# Interface replacements in an antibody Fv against an acyl carrier protein

The binder, an antibody Fv, covers a patch of helices and loops on an Actinomycetes acyl carrier protein, where polar, hydrophobic and charged side chains lie close together. All structures and binding effects here are computed, and experiments might show otherwise.

Target sequence: MSTDTIEAVRGVVAQHAALERDPATLAPDDDLFDAGMTSHRSVNLMMALEEELDVEFPDSALTRETFTSLRSIATAVDQVRG

Starting design: VH: EVQLVQSGAEVKKPGESLKISCKGSGYTFTDYHLSWVRQMPGKGLEWMGFIAPDDGDTNYAPSFQGQVTISADKSISTAYLQWSSLKASDTAMYYCARGQGEGTIHRFDSWGQGTLVTVSS VL: DIQMTQSPSSLSASVGDRVTITCRASQSVRSRLAWYQQKPGKAPKLLIYAASSLQSGVPSRFSGSGSGTDFTLTISSLQPEDFATYYCQQDYSSQGTFGQGTKVEIK

Predicted complex (target, then binder):
């Protein structure tokens, strides 16, 4: 996992996830659902990630576990990129 | 075996309230989104909205926002669709359908048998 | 929201025919497109997901293709049990949207 991918994900989260907590304050492993993520927000975030990072997540990556933290999202992005 | 079992057919009059149910079994209810889909007589499928049973989050299609309430009781693995005041135009078949995980909530790999709601004066 | 338009709305065909149904999205849904089959009085059944992936238990005569805005469901050799209504559905946004359906009838 690259730190660059985590920071790219943080940027998308800041723009699209509508979290009450400032994403700049999130550690890579902080639970996003504790920070205000919801099911429909995570779907909207998935769409934004695919568009801005030019990836298409496989079905196996589209789980609550994937969207639990900045690190887990970045892991899924890096796995798609190869 | 994944099963979604819906409550029985309903015959109602305009203005009455109604709550129909969908009970899931054979899977972890809180791991999947559950959607309601309307099919008016002779018409196509219309997605109404979903609920995430784990946290109670809902999302509605615009034409159904404020018209119905979707809810769930995760302790009994059951989702509900509810009207406070039925109209004749609510006459339709209503299906529940299980969506997959957070990012594929609209791929419906399991469906309930349908609940026919008839609203007539 | 994303609108899904199917064509044709109905068609008549004989057993053994090749049948093609199309679906157009009002904006790109990438490959997030599913196809369902529904017989009268029954719940819909998932056939194809991710535009071209065959759901487990679905016969190989069903295939899907396309990406972006234009998608096709093909039945290579129509069987008696395939006379039904078929729906596309985008699986891309938080708002699920079905096409209006295509009824396949016996000629």
């Amino acid at each position: 996992m690259s730190t660059d991918t985590i920071e790219a994900v943080r940027g998308v989260v800041a723009q699209h996830a509508a979290l009450e907590r400032d994403p700049a304050t999130l550690a890579p492993d902080d639970d996003l659902f504790d920070a205000g993520m919801t099911s429909h927000r995570s779907v909207n975030l998935m769409m934004a990630l695919e568009e801005e990072l030019d990836v298409e997540f496989p079905d196996s990556a589209l789980t609550r576990e994937t969207f639990t933290s900045l690190r887990s999202i970045a892991t899924a992005v890096d796995q798609v990129r190869g | 075996e994944v099963q979604l079992v819906q409550s029985g057919a309903e015959v109602k009059k305009p203005g009455e309230s109604l709550k129909i149910s969908c009970k899931g079994s054979g899977y972890t209810f809180t791991d999947y989104h559950l959607s309601w889909v309307r099919q008016m007589p002779g018409k196509g499928l219309e997605w109404m909205g979903f609920i995430a049973p784990d946290d109670g989050d809902t999302n509605y299609a615009p034409s159904f926002q404020g018209q119905v309430t979707i809810s769930a009781d995760k302790s009994i693995s059951t989702a509900y669709l509810q009207w406070s005041s039925l109209k004749a135009s609510d006459t339709a078949m209503y299906y529940c359908a299980r969506g997959q995980g957070e990012g594929t909530i609209h791929r419906f790999d399991s469906w309930g048998q349908g609940t026919l709601v008839t609203v007539s004066s | 929201d994303i609108q899904m338009t199917q064509s044709p709305s109905s068609l008549s065909a004989s057993v053994g025919d090749r049948v093609t149904i199309t679906c157009r999205a009002s904006q790109s849904v990438r490959s997030r497109l599913a196809w369902y089959q529904q017989k009268p009085g029954k719940a819909p059944k998932l056939l194809i997901y991710a535009a071209s992936s065959l759901q487990s238990g679905v016969p190989s005569r069903f295939s899907g293709s396309g990406s972006g805005t234009d998608f096709t469901l093909t039945i290579s050799s129509l069987q008696p049990e395939d006379f039904a209504t078929y729906y596309c559905q985008q699986d891309y946004s938080s708002q699920g949207t079905f096409g209006q359906g295509t009824k396949v009838e016996i000629k």

Binder residues carry the prefix VH or VL, and unprefixed residues belong to the target. Numbering is sequential along each chain. Each variant is built on the baseline, the best design so far, and compared with it.

## VH R107→N and VL R32→K

VH R107 forms a salt bridge with D59, while VL R32 pairs with E50 and hydrogen-bonds to the F57 backbone. The prediction is that these replacements weaken binding. No reliable pose emerges, but disrupted charge pairing is a plausible cause. The starting design remains the baseline.

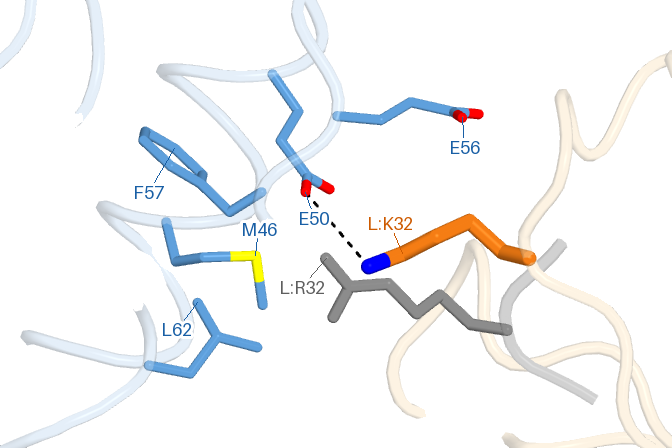
VL R32→K, with the old side chain gray, the new one orange, and target M46, E50, E56, F57 and L62 blue. The close-ups each come from a single predicted structure, whose polar contacts are dashed; the text counts only contacts that most of the models share.

## VH T58→S and VH T104→D

VH T58 grazes H40, and VH T104 brushes D59 and L62. Relative to the baseline, the pair weakens the modelled association and is dropped. The pose is uncertain, though a new carboxylate near D59 may be repelled.

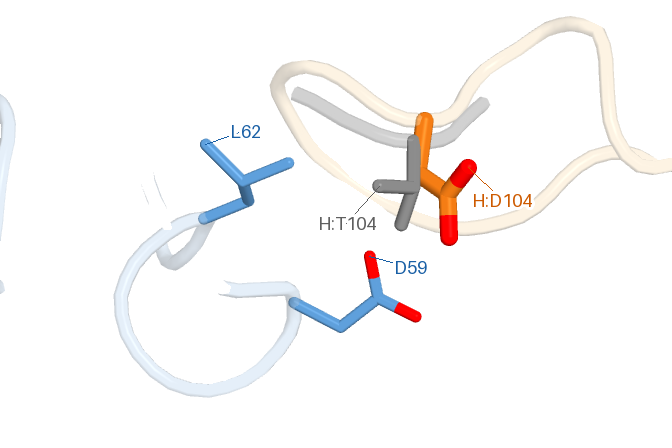
VH T104→D with target D59 and L62.

## VH D55→E and VH D57→E

VH D55 only just reaches T38, S39 and R64. VH D57 rests against T38 and H40, hydrogen-bonding to the H40 side chain and the S39 and H40 backbone. This variant is predicted to bind more strongly and becomes the baseline.

VH E55 forms a salt bridge with R64, while VH E57 keeps the backbone bonds and switches its side-chain partner to S39. VH E102 also bonds to S39, and VL S94 takes over an H40 contact from VH N59. The longer acids probably reach this polar patch more easily, although their contributions cannot be separated.

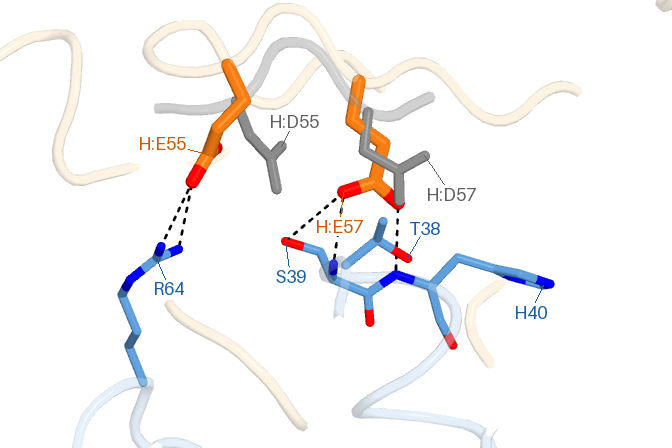
VH D55→E and VH D57→E with target T38, S39, H40 and R64.

## VH E55→S and VH R107→G

VH E55 and VH R107 form salt bridges with R64 and D59, respectively. Against the target, these replacements make for a far worse predicted binder and are discarded. No dependable structure results, but neither small, neutral residue could preserve its predecessor's ion pair.

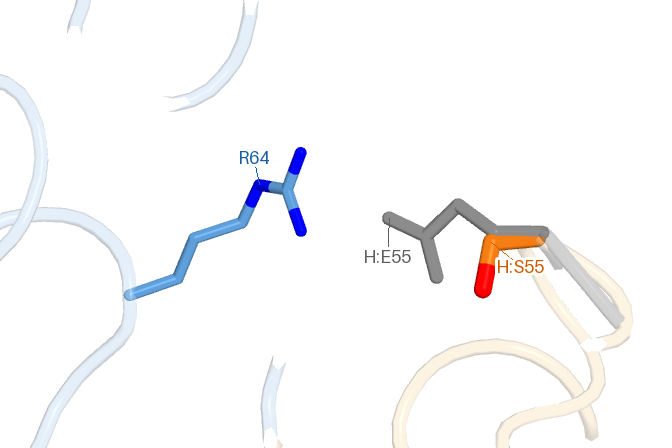
VH E55→S with target R64, the variant superimposed on the earlier design's pose.

## VL S31→I and VL R32→Y

VL S31 skims E56, and VL R32 engages E50 and the F57 backbone. The expectation is that this pair greatly weakens binding, so the baseline stands. The binder cannot be placed with confidence; bulky, uncharged side chains may suit this acidic edge poorly.

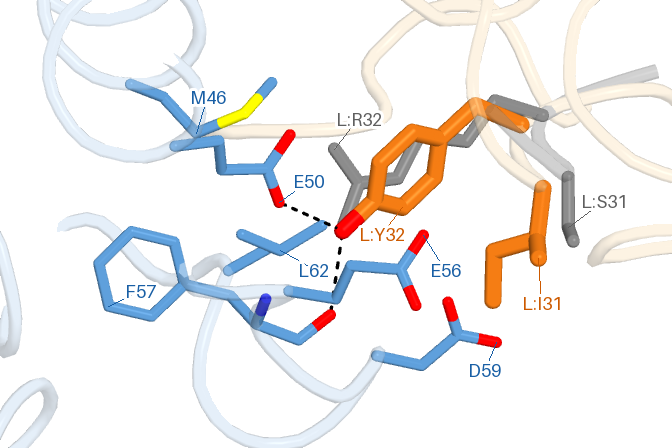
VL S31→I and VL R32→Y with target M46, E50, E56, F57, D59 and L62.

## VH E55→D and VL Y49→I

VH E55 pairs with R64, and the framework residue VL Y49 lightly contacts D59. Compared with the baseline, the computed association weakens, and neither replacement is kept. Both contacts survive, while VH E102 loses a hydrogen bond to S42. These small differences do not clearly explain the result.

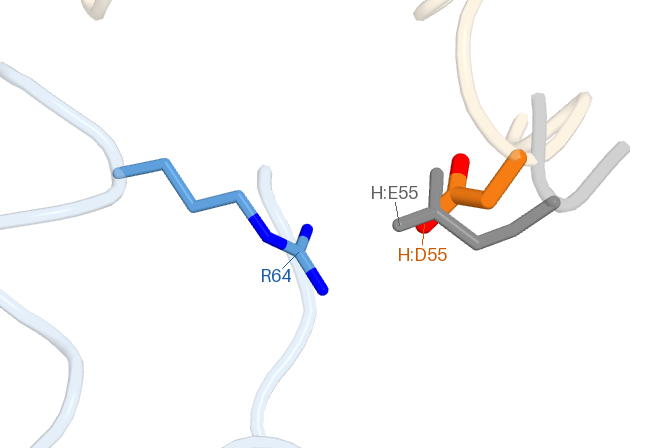
VH E55→D with target R64.

## VL S31→E and VL R32→H

VL S31 lies at the fringe of E56, beside the bonds from VL R32 to E50 and F57. The variant is predicted to bind less strongly than the baseline and is set aside. VL E31 brings negative charge close to E56, and VL H32 merely grazes E50 and L62. Repulsion and the lost salt bridge may both contribute.

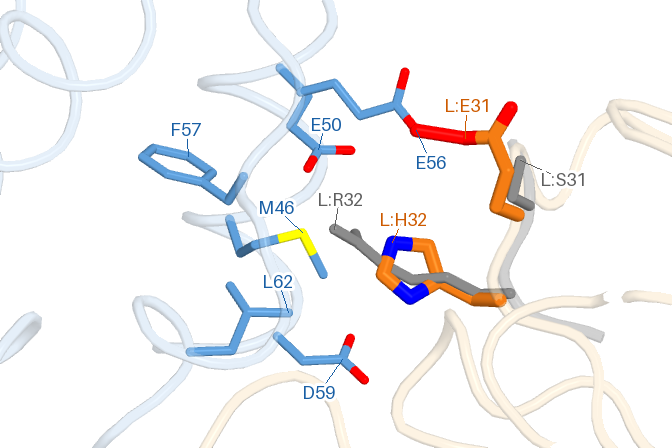
VL S31→E and VL R32→H with target M46, E50, E56, F57, D59 and L62.

## VH E57→L and VH R107→K

VH E57 lies against T38 and hydrogen-bonds with S39 and the H40 backbone, while VH R107 pairs with D59. These replacements make for a much poorer modelled binder, and the baseline is retained. The geometry is unresolved, but leucine's side chain cannot accept hydrogen bonds, and lysine may not reproduce arginine's reach despite sharing its charge.

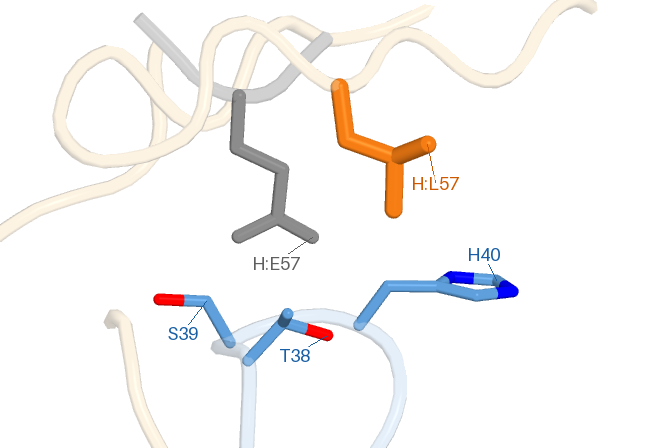
VH E57→L with target T38, S39 and H40.

## VH G103→L and VH I105→L

In CDR-H3, VH G103 makes marginal contact with V43, M46 and L62, and VH I105 rests on S39 and V43. The prediction is that the pair strengthens binding, and both leucines are carried forward.

VH L103 nestles among S42, V43, M46, L62, T63 and F67, while VH L105 retains V43. VH E102 gives up S42 and F67 but gains a salt bridge with R64. Filling a largely hydrophobic hollow that glycine leaves empty is a likely benefit, though neither replacement is tested alone.

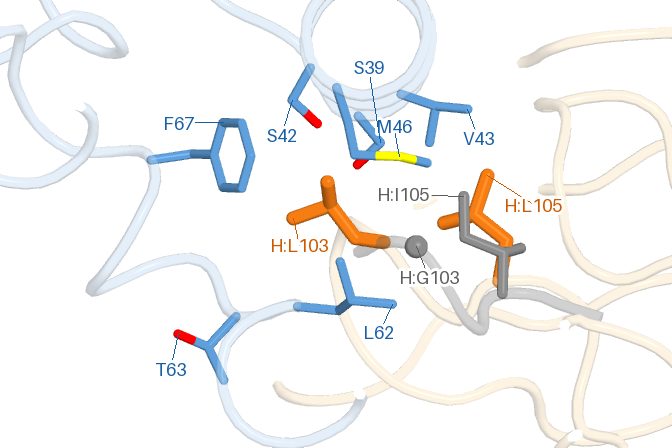
VH G103→L and VH I105→L with target S39, S42, V43, M46, L62, T63 and F67.

## VH E57→D and VL Q95→T

VH E57 engages T38, S39 and H40, whereas VL Q95 has no persistent target contact. Relative to the baseline, the predicted association weakens, and the pair is dropped. VH D57 keeps the backbone bonds but trades the S39 side chain for that of H40, and VH E102 loses its salt bridge with R64. The shorter acid may shift the surrounding polar network unfavorably.

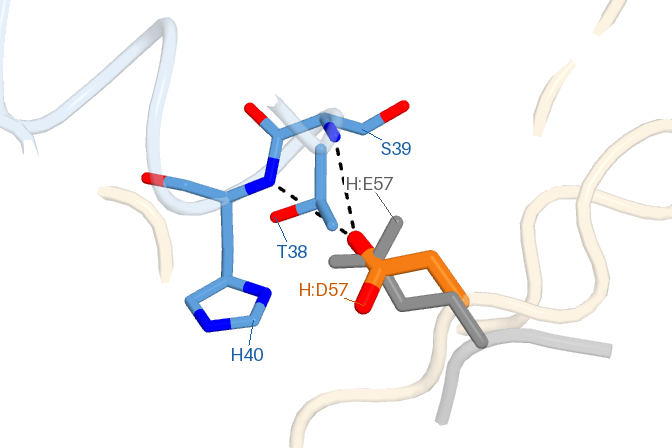
VH E57→D with target T38, S39 and H40.

## VH H33→F and VL R32→H

VH H33 hydrogen-bonds to S39, while VL R32 bonds with E50 and the F57 backbone and leans on L62. This variant is computed to bind more strongly and becomes the baseline.

VH F33 spreads across S39, H40 and V43, VL H32 hydrogen-bonds to E50, and VH E57 gains a bond to H40. Broader packing may outweigh the loss of salt bridges to E50 and R64. VL H32 also appears in an unfavorable variant, so its effect may depend on the accompanying changes.

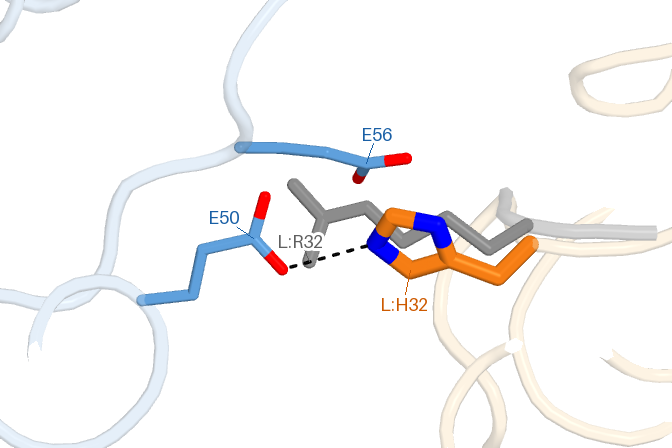
VL R32→H with target E50 and E56, the old binder superimposed on the new pose.

## VH L103→M and VH R107→P

VH L103 fills the hollow around V43 and F67 and shares a backbone hydrogen bond with L62; VH R107 pairs with D59. The replacements make for a far worse predicted binder and are discarded. VH M103 loses S39, V43, F67 and the backbone bond, and VH P107 makes no lasting contact. Poorer filling, lost charge and a proline-constrained loop could each matter.

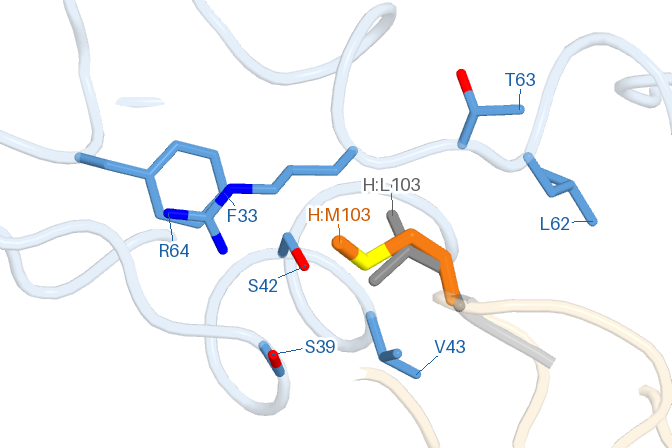
VH L103→M with target F33, S39, S42, V43, L62, T63 and R64.

## VH D54→I and VH H106→N

VH D54 hydrogen-bonds to S39, while VH H106 has no stable partner on the target. The expectation is that the pair strengthens binding, and both are kept. VH I54 only brushes S39 and R64, and VH N106 remains unengaged. Elsewhere, VH E55 settles against S39, VL S94 bonds to H40, and VL R30 loses a bond to the E50 backbone. The contacts offer no clear explanation.

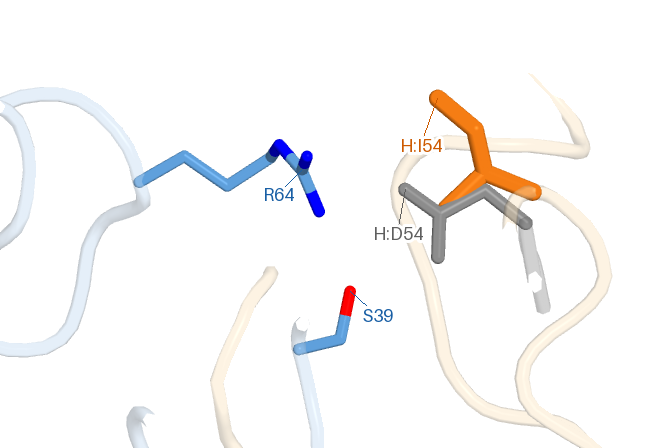
VH D54→I with target S39 and R64.

## VH T104→I and VL V29→I

Neither VH T104 nor VL V29 consistently touches the target. Relative to the baseline, the modelled association is about the same, so the pair is not adopted. VH I104 now rests against L62, while VL I29 stays out of contact. The added packing may be worth little, or may be offset by the other replacement.

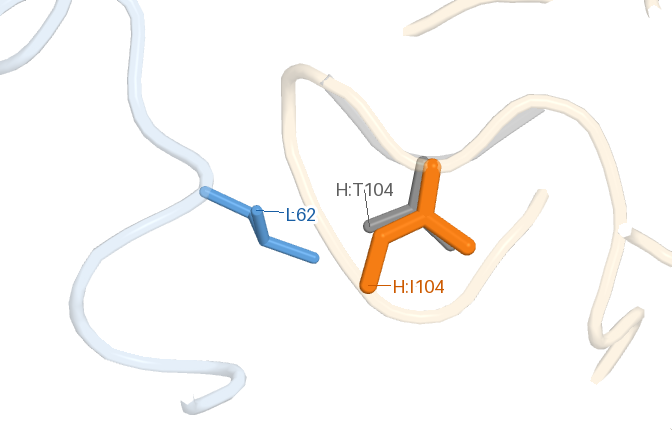
VH T104→I with target L62.

## VH T104→I and VH D109→A

VH T104 and VH D109 both lack sustained target contacts. The variant is predicted to bind more strongly and becomes the baseline. VH I104 again meets L62, VH A109 remains unengaged, and VH L103 loses contact with R64. Comparison with the preceding variant suggests a role for VH D109→A, perhaps through loop shape or reduced negative charge, but the contacts do not establish this.

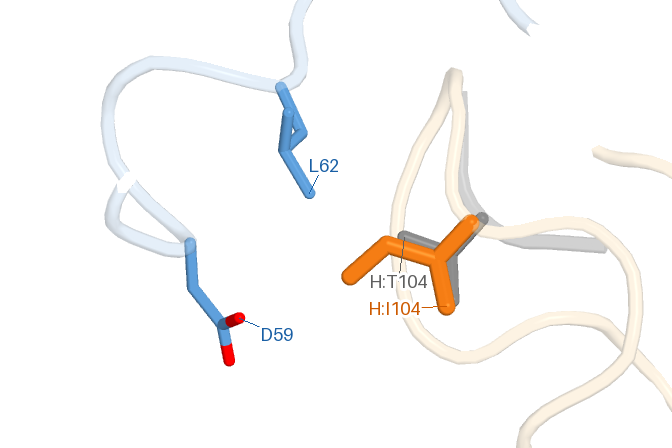
VH T104→I with target D59 and L62.

## The accumulated replacements

The best design overall carries VH H33→F, VH D54→I, VH D55→E, VH D57→E, VH G103→L, VH T104→I, VH I105→L, VH H106→N, VH D109→A and VL R32→H. It is predicted to bind far better than the starting design, with a confidently modelled interface.

Final design: VH: EVQLVQSGAEVKKPGESLKISCKGSGYTFTDYFLSWVRQMPGKGLEWMGFIAPIEGETNYAPSFQGQVTISADKSISTAYLQWSSLKASDTAMYYCARGQGELILNRFASWGQGTLVTVSS VL: DIQMTQSPSSLSASVGDRVTITCRASQSVRSHLAWYQQKPGKAPKLLIYAASSLQSGVPSRFSGSGSGTDFTLTISSLQPEDFATYYCQQDYSSQGTFGQGTKVEIK

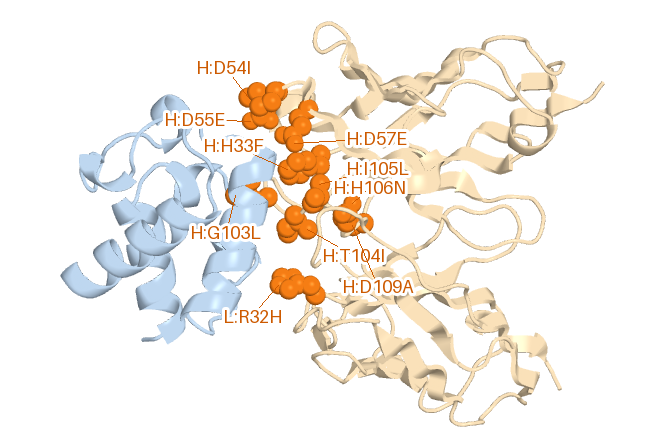
The final complex, with the target pale blue, the binder pale orange and side chains that differ from the start as orange spheres.

The predictions favor a hydrophobic center with polar flanks. Leucine at VH 103 fits among V43, L62 and F67, supported by isoleucine at VH 104 against L62 and phenylalanine at VH 33 over S39, H40 and V43. On one flank, glutamates at VH 55 and VH 57 hydrogen-bond to S39 and H40. On the acidic flank, VH R107 pairs with D59 and VL R30 with D54, while VL H32 and VL Y92 hydrogen-bond to E50 and E51, respectively.

Because the replacements come in pairs, individual preferences remain inferences. Still, every variant that replaces VH R107 fares worse, even with lysine. The predictions also disfavor shortening or neutralizing the two glutamates, crowding VL 31 and VL 32 with bulky uncharged residues, and placing acids beside E56 or D59.